# Reading a nanobody interface with a YjbQ family protein

The starting design is a nanobody (VHH) that rests mainly against loops of its target, a YjbQ family protein from Bacillaceae. All structures and changes in binding described here are computed predictions, unconfirmed by measurement.

Target sequence: MVEITIQSKGFNHSYDITEQVTDALSQLEPSSGLAKVCVTGSTVGLTVMRYEPGTIHDLLQCLESIASKNKQYEHFNTTGDPNGFSHVWSSMIGTSVMVPYKNHKLACSDSHRVVLFDFDLREAERKIYVDR

Starting nanobody: EVQLVESGGGVVQPGGSLRLSCAASGFTISKYLTYWYRQAAGIERELIATIVGGGYSGYVDSVKGRFTISRDNSENTMYLQMNSLRAEDTGLYYCAKPKDEDEDESEHKDGNLYWGQGTLVTVSS

Co-folded model of the target and the binder:
Amino acid sequence: MVEITIQSKGFNHSYDITEQVTDALSQLEPSSGLAKVCVTGSTVGLTVMRYEPGTIHDLLQCLESIASKNKQYEHFNTTGDPNGFSHVWSSMIGTSVMVPYKNHKLACSDSHRVVLFDFDLREAERKIYVDR
Amino acid sequence: EVQLVESGGGVVQPGGSLRLSCAASGFTISKYLTYWYRQAAGIERELIATIVGGGYSGYVDSVKGRFTISRDNSENTMYLQMNSLRAEDTGLYYCAKPKDEDEDESEHKDGNLYWGQGTLVTVSS
């Protein structure tokens, strides 16, 4: 299992981690298969997407329309943290993906990126794990 | 050592305004969740407002639109601007900071907070 660390600036930053995942795959045996990529945390999202401004905008607009940042969430009443929408967005996107690889490299198009979104309202260190 | 010192409490008439301050030491206020709580006589402390990094804030419904939480990062100080005060706003006002700010752990419970000493707000004619 290989660990990747991202220093996140919080909301609403995203990070193309494709290169870090590729480097992690070079450390795994067998040289081909289906890798698991997971982030720890409940206010982050991990997905494979076309990573470009229009798609990012459309995704975030969809999340906003379902669970607005400005809505009053019960999470605030139970924890005192106004990041209720961050948890909802994280649950909608998910915190793991499986990626195919061949000869220690992603078996995807160069336009298919492994992307980490940070939905939380603070800076944080984010840990991603790659394993077969 | 983490310390929180409230000031600015006093006696005001209904409809009046008051600004509370919370001077923080032992941590950088802009990097952590910080809270305002209040306690009326004979009841539990009640969370009323929260501020996080980046300036995002949250309020309970009873103060929303009347109270504004803010901070001055250069002074390491948090504020609560209280407008349109009511008799039911009377109480001790505390600032608080979570002991651990891991996103996966609750920071809201008394045992997990650093507290100030409190400043008294009295709203009376």

Residues are numbered sequentially along each chain, rather than by an antibody scheme. In the nanobody's CDR2, T50, V52 and Y56 cover target F76, P82 and L121, and T50 hydrogen-bonds to the backbone of target G80. Binder Y35, L47 and H108 gather around that same glycine, while binder K64 and the backbone of Y59 bond to target Q72.

Each step makes one or more swaps in the parent, the best nanobody so far.

## CDR2 and its neighbors

Q: What does Y59F, at the end of CDR2, do?

A: Predicted binding is about the same, and the parent stays. Both residues bond to target Q72 through the backbone, which suggests that the tyrosine hydroxyl is dispensable.

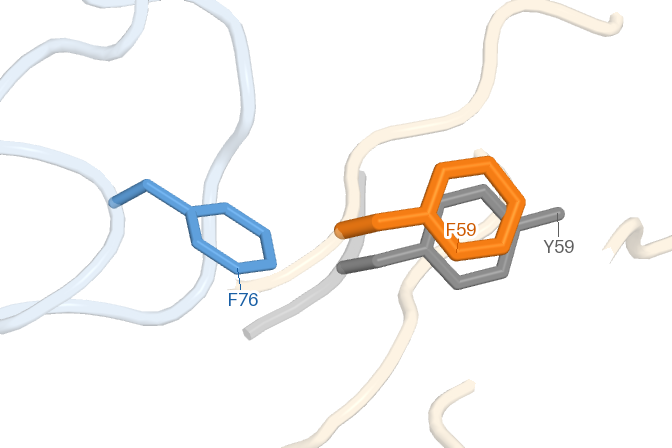
Y59F near target F76, with the old side chain gray, the new one orange and target residues blue. Throughout, dashed lines are the polar contacts of just the one model drawn; the description keeps to bonds found in a majority of the models.

Q: How does V52Q/S57N/D104E, spanning CDR2 and CDR3, fare?

A: It is predicted to bind worse and is dropped. In the parent, V52 lies against target P82 and L121, while S57 and D104 only graze target P82 and S42, respectively. The variant cannot be placed reliably. Polar glutamine may suit the valine's nonpolar patch poorly, but no swap is isolated.

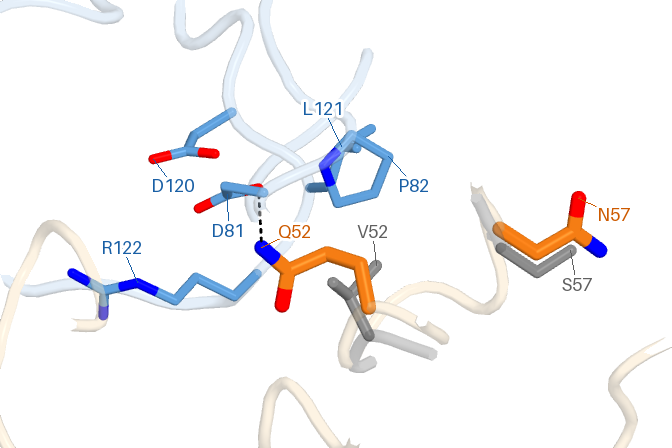
V52Q/S57N with target P82, L121 and R122.

## CDR3 along the target loops

Q: Does H108T in CDR3 change anything?

A: Predicted binding is essentially unchanged, so the parent remains. Histidine rests on target T79 and G80. Threonine keeps the T79 contact and bonds to its backbone, while binder D104 gains a bond to the backbone of target S42. Extra hydrogen bonds need not bring a net gain.

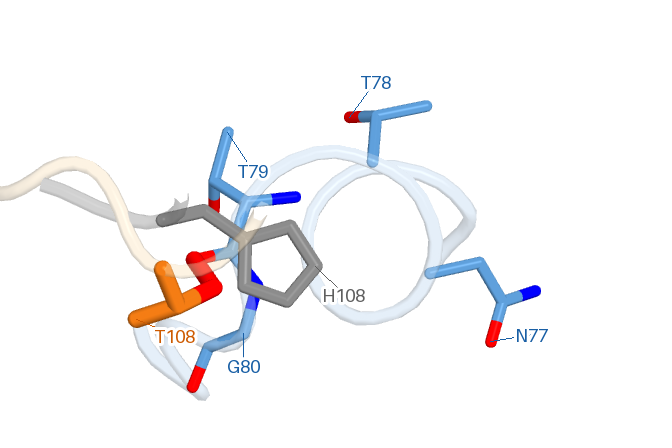
H108T beside target N77, T78, T79 and G80.

Q: What follows from D104E/E105R/S106V in CDR3?

A: The variant is a better predicted binder and becomes the parent. Where D104 only brushed target S42, E104 forms a salt bridge with target R126, though it also nears the like charge of target D120. Position 105 still has no lasting contact, and V106 just reaches target T79.

Elsewhere, binder Y35 bonds to the backbone of target T79, and binder T50 and V52 gain contact with target G80 and R122, respectively. The benefit cannot be assigned to one swap.

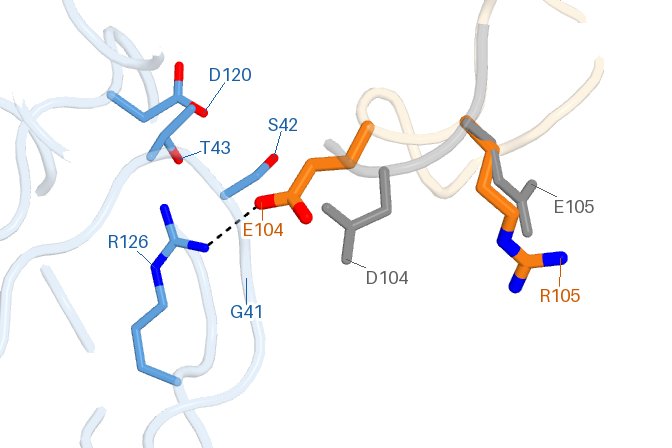
D104E/E105R with target S42, D120 and R126.

Q: What about V52M/K109H, in CDR2 and CDR3?

A: This pair is predicted to destabilize the complex and is set aside. The parent's V52 nestles against target P82, L121 and R122, and its K109 skims target T78. The variant has no dependable pose to compare. Both variants that replace V52 fare worse, hinting that a compact side chain fits there, though both carry other swaps.

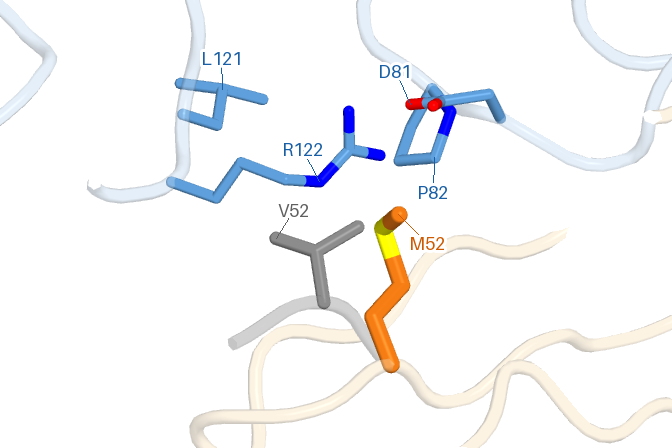
V52M among target D81, P82, L121 and R122.

Q: How does CDR3 respond to R105G/H108R?

A: The design is predicted to bind far better, and both swaps carry forward. R105 had no stable partner, whereas G105 lightly touches target D81, N83, D120 and R122. R108 gives up the histidine's close contact with target T78 and T79, including a backbone bond to T78.

Around them, binder E101 takes over the salt bridge to target R122 from binder E103, whose backbone now bonds to target R126. Binder L33 meets target D81, and E104 no longer sits close to target D120. Glycine's small size and flexibility may let the loop settle, although its effect is not separated from that of R108.

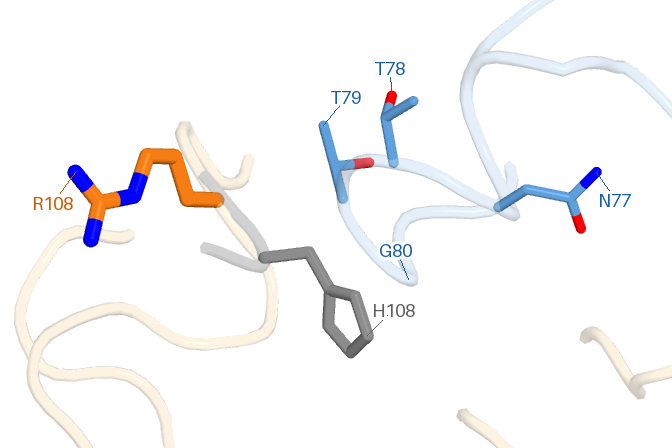
H108R beside target N77, T78, T79 and G80.

## Around target L121 and R126

Q: What happens with the aromatic swaps G54Y/D102F?

A: The result is a poorer predicted binder, and the parent stays. In CDR2, G54 shares a backbone hydrogen bond with target L121, whereas Y54 bonds to target K9 and E123. In CDR3, F102 loses the aspartate's faint contact with target R122. The links from binder E101 to target R122 and from binder E103 to target R126 also vanish, perhaps outweighing the new contacts.

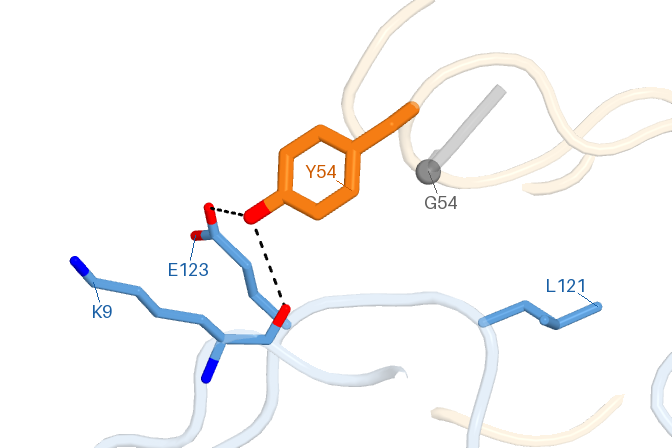
G54Y with target K9, L121 and E123.

Q: What does E104D, restoring the starting residue, do in this parent?

A: It is predicted to stabilize the complex and is kept. E104 lay against target G41 and S42, with a backbone bond to target N83. D104 retains these contacts and bonds to the backbones of target S42 and T43 and to the T43 side chain. It also adds a backbone bond to target H87 and a salt bridge with target R126.

The shorter side chain seems to position its carboxylate well enough to offset nearby target D120. The same aspartate hardly touched the target at the start, so its value probably depends on the surrounding loop.

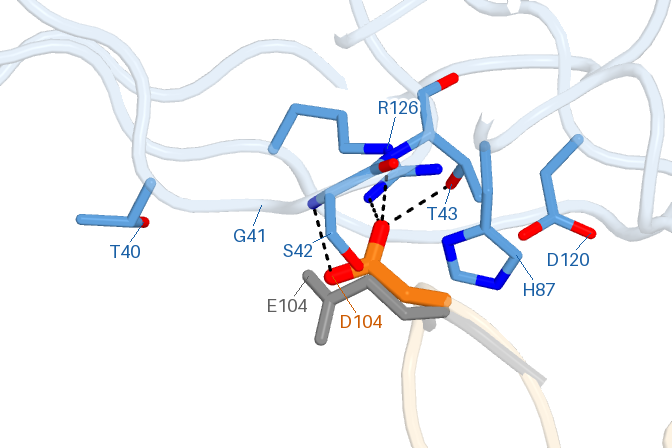
E104D with target G41, S42, T43, H87, D120 and R126.

Q: How does G53L in CDR2 compare?

A: It is predicted to bind worse, so glycine stays. G53 scarcely meets target L121, while leucine presses on target L121 and R122. However, binder V52 loses target R122, and binder G54 loses its backbone bond to target L121. The added bulk may push CDR2 out of its preferred shape.

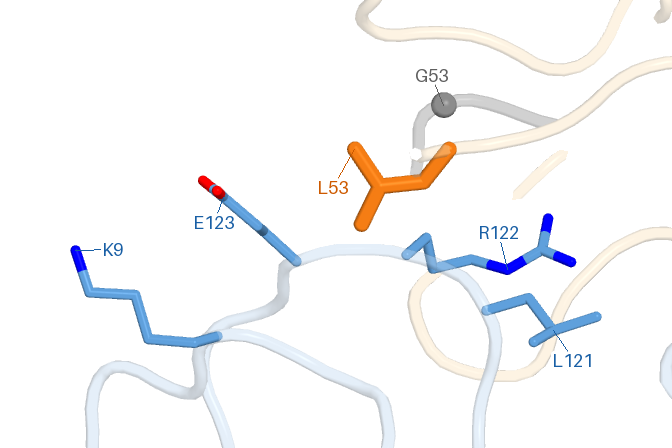
G53L with target K9, L121, R122 and E123.

Q: And Y56V/G58Y, also in CDR2?

A: This is a poorer predicted binder and is not kept. V56 retains little of the tyrosine's contact with target L121. Y58 covers target F76 and P82, which glycine only grazed, and bonds to target Q72, but binder Y59 loses its own bond there. The new ring apparently does not repay these losses.

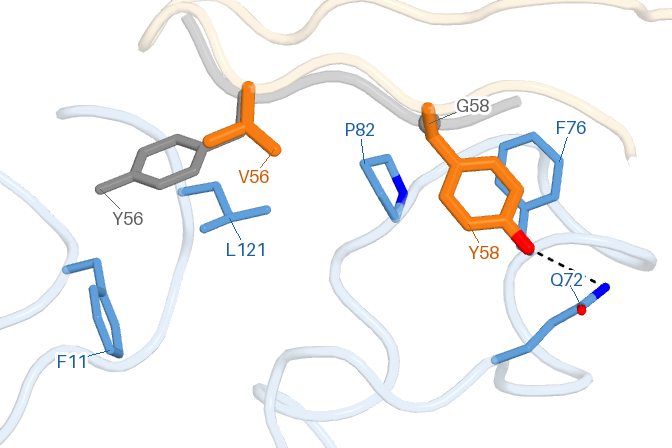
Y56V/G58Y with target Q72, F76, P82 and L121.

## The acidic residues of CDR3

Q: Does removing a charge with E107Q matter?

A: Predicted binding holds about level, and the parent is retained. Either residue only brushes target T79, so this charge appears to contribute little.

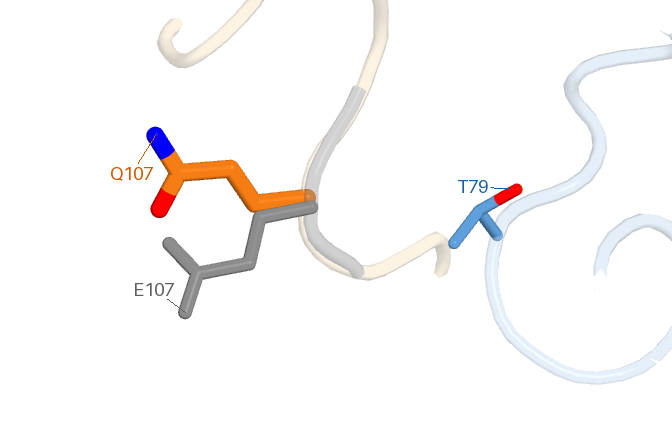
E107Q beside target T79.

Q: What comes of shortening an acid with E101D?

A: The design is predicted to bind far worse, and E101 stays. Glutamate forms a salt bridge with target R122, while aspartate finds no lasting partner. Binder E103 also trades its backbone bond to target R126 for a salt bridge. The charge at 101 is unchanged, so the likely problem is reach.

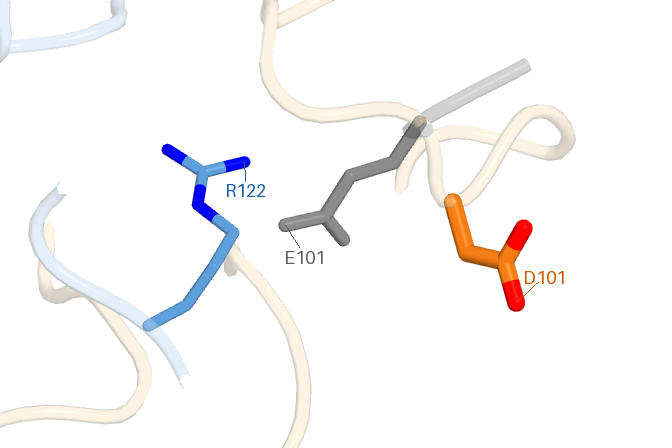
E101D with target R122.

Q: What is the effect of T50H/D104Y, in CDR2 and CDR3?

A: The pair is predicted to destabilize the complex greatly and is discarded. In the parent, T50 fits against target F76 and G80, and D104 holds the polar network around target S42, T43 and R126. Rings may be too large for either site, but the variant's placement is uncertain and neither swap can be blamed alone.

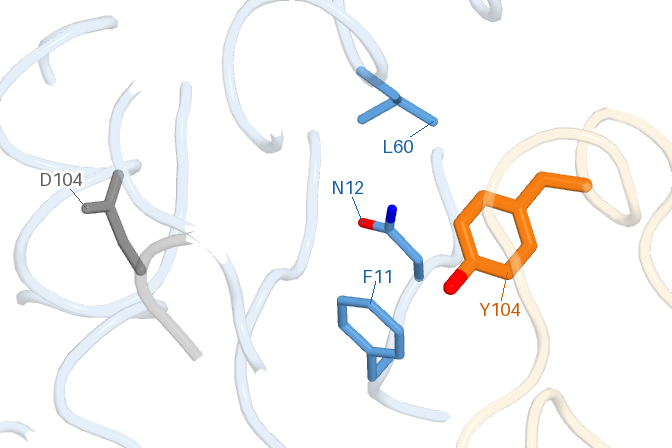
D104Y, with the old binder laid onto the new pose, and target F11, N12 and L60.

## Around target G80 and D81

Q: How does T50S fare by itself?

A: Predicted binding is about the same, and the parent keeps threonine. Serine preserves the hydrogen bond to the backbone of target G80 but loses the packing against target F76 and G80, suggesting that the hydroxyl matters more than the methyl. Binder G54 also loses its bond to target L121, with no evident net cost.

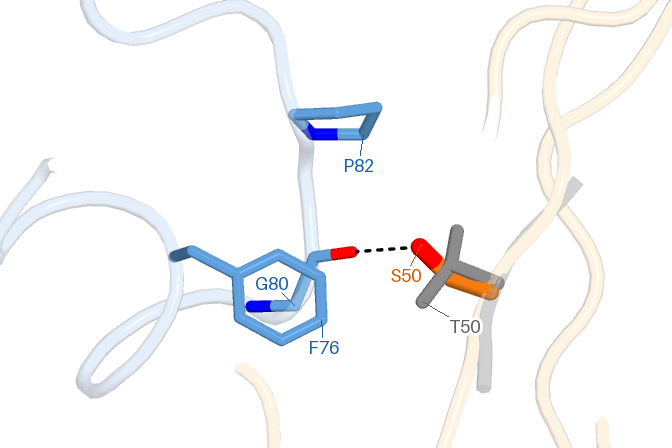
T50S with target F76, G80 and P82.

Q: What if it comes with CDR3 swaps, as T50S/E103D/E107L?

A: The combination is predicted to bind worse and is dropped. S50 again bonds to target G80. D103 keeps the backbone bond to target R126 but shifts its packing from that arginine to target A124, and L107 loses a faint contact with target T79. Since T50S alone is neutral, the cost probably involves the CDR3 swaps.

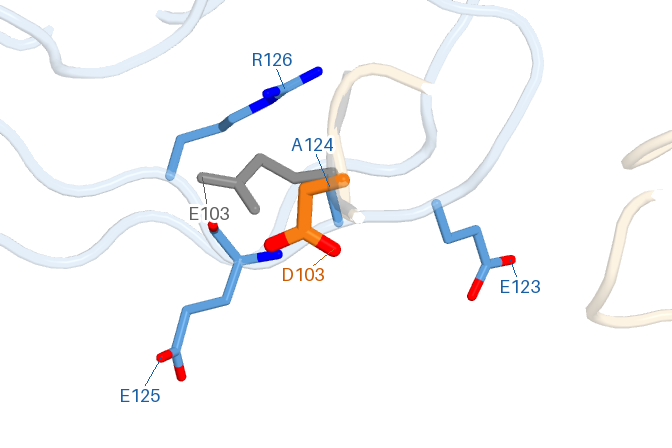
E103D beside target E123, A124, E125 and R126.

Q: What does L33Y/V106Q/E107L, across CDR1 and CDR3, produce?

A: It gives a far poorer predicted binder, and the parent stands. L33 rested on target D81, and the V106 backbone bonded to it. Y33 and Q106 both touch D81 and bond to target N83 and D120, while L107 has no stable contact.

Meanwhile, binder Y35 exchanges its hold on target T79 and G80 for a bond to D81, and binder T50 loses target F76. The larger side chains may gain their contacts by displacing established ones.

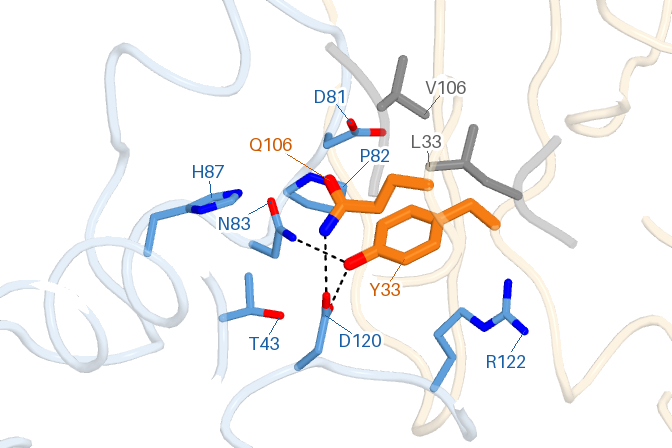
L33Y/V106Q with target D81, P82, N83, D120 and R122.

## The whole interface

The best design overall is the parent left by E104D. It differs from the start by E105G/S106V/H108R and is predicted to bind far better, with a confidently modelled interface.

Final nanobody: EVQLVESGGGVVQPGGSLRLSCAASGFTISKYLTYWYRQAAGIERELIATIVGGGYSGYVDSVKGRFTISRDNSENTMYLQMNSLRAEDTGLYYCAKPKDEDEDGVERKDGNLYWGQGTLVTVSS

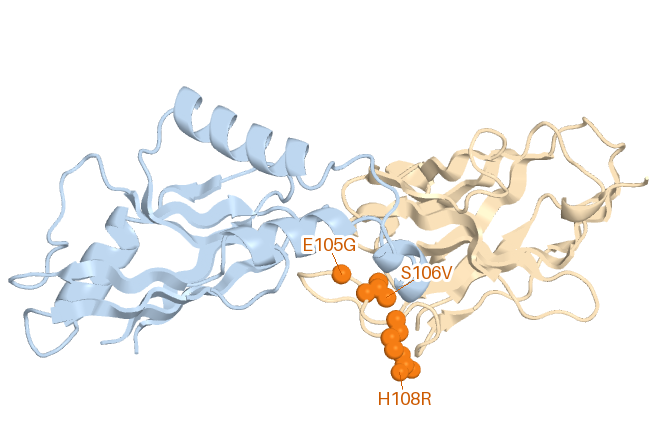
The final complex, with the target pale blue, the binder pale orange and side chains that differ from the start as orange spheres.

The predictions favor CDR3 acids matched in length to their sites: glutamate at 101 to reach target R122, and aspartate at 104 to fit against target S42, T43 and R126. Binder E103 supports the contact with R126. G105, V106 and R108 belong to the favored loop, though their separate contributions are unresolved, and binder K109 lies along target N77 to T79.

Outside CDR3, they favor a small hydroxyl-bearing residue at 50 for target G80, and glycine at 53. The best design also keeps compact V52, G54 and aromatic Y56 around target L121, with L33 and Y35 along target T79 to D81.

The predictions argue against shortening E101 or lengthening D104 in this loop, and variants that add bulk at binder 33, 50, 52, 53, 54 or 58 fare worse, though mostly alongside other swaps. On this target, a swap's new contacts need to be weighed against those its neighbors lose.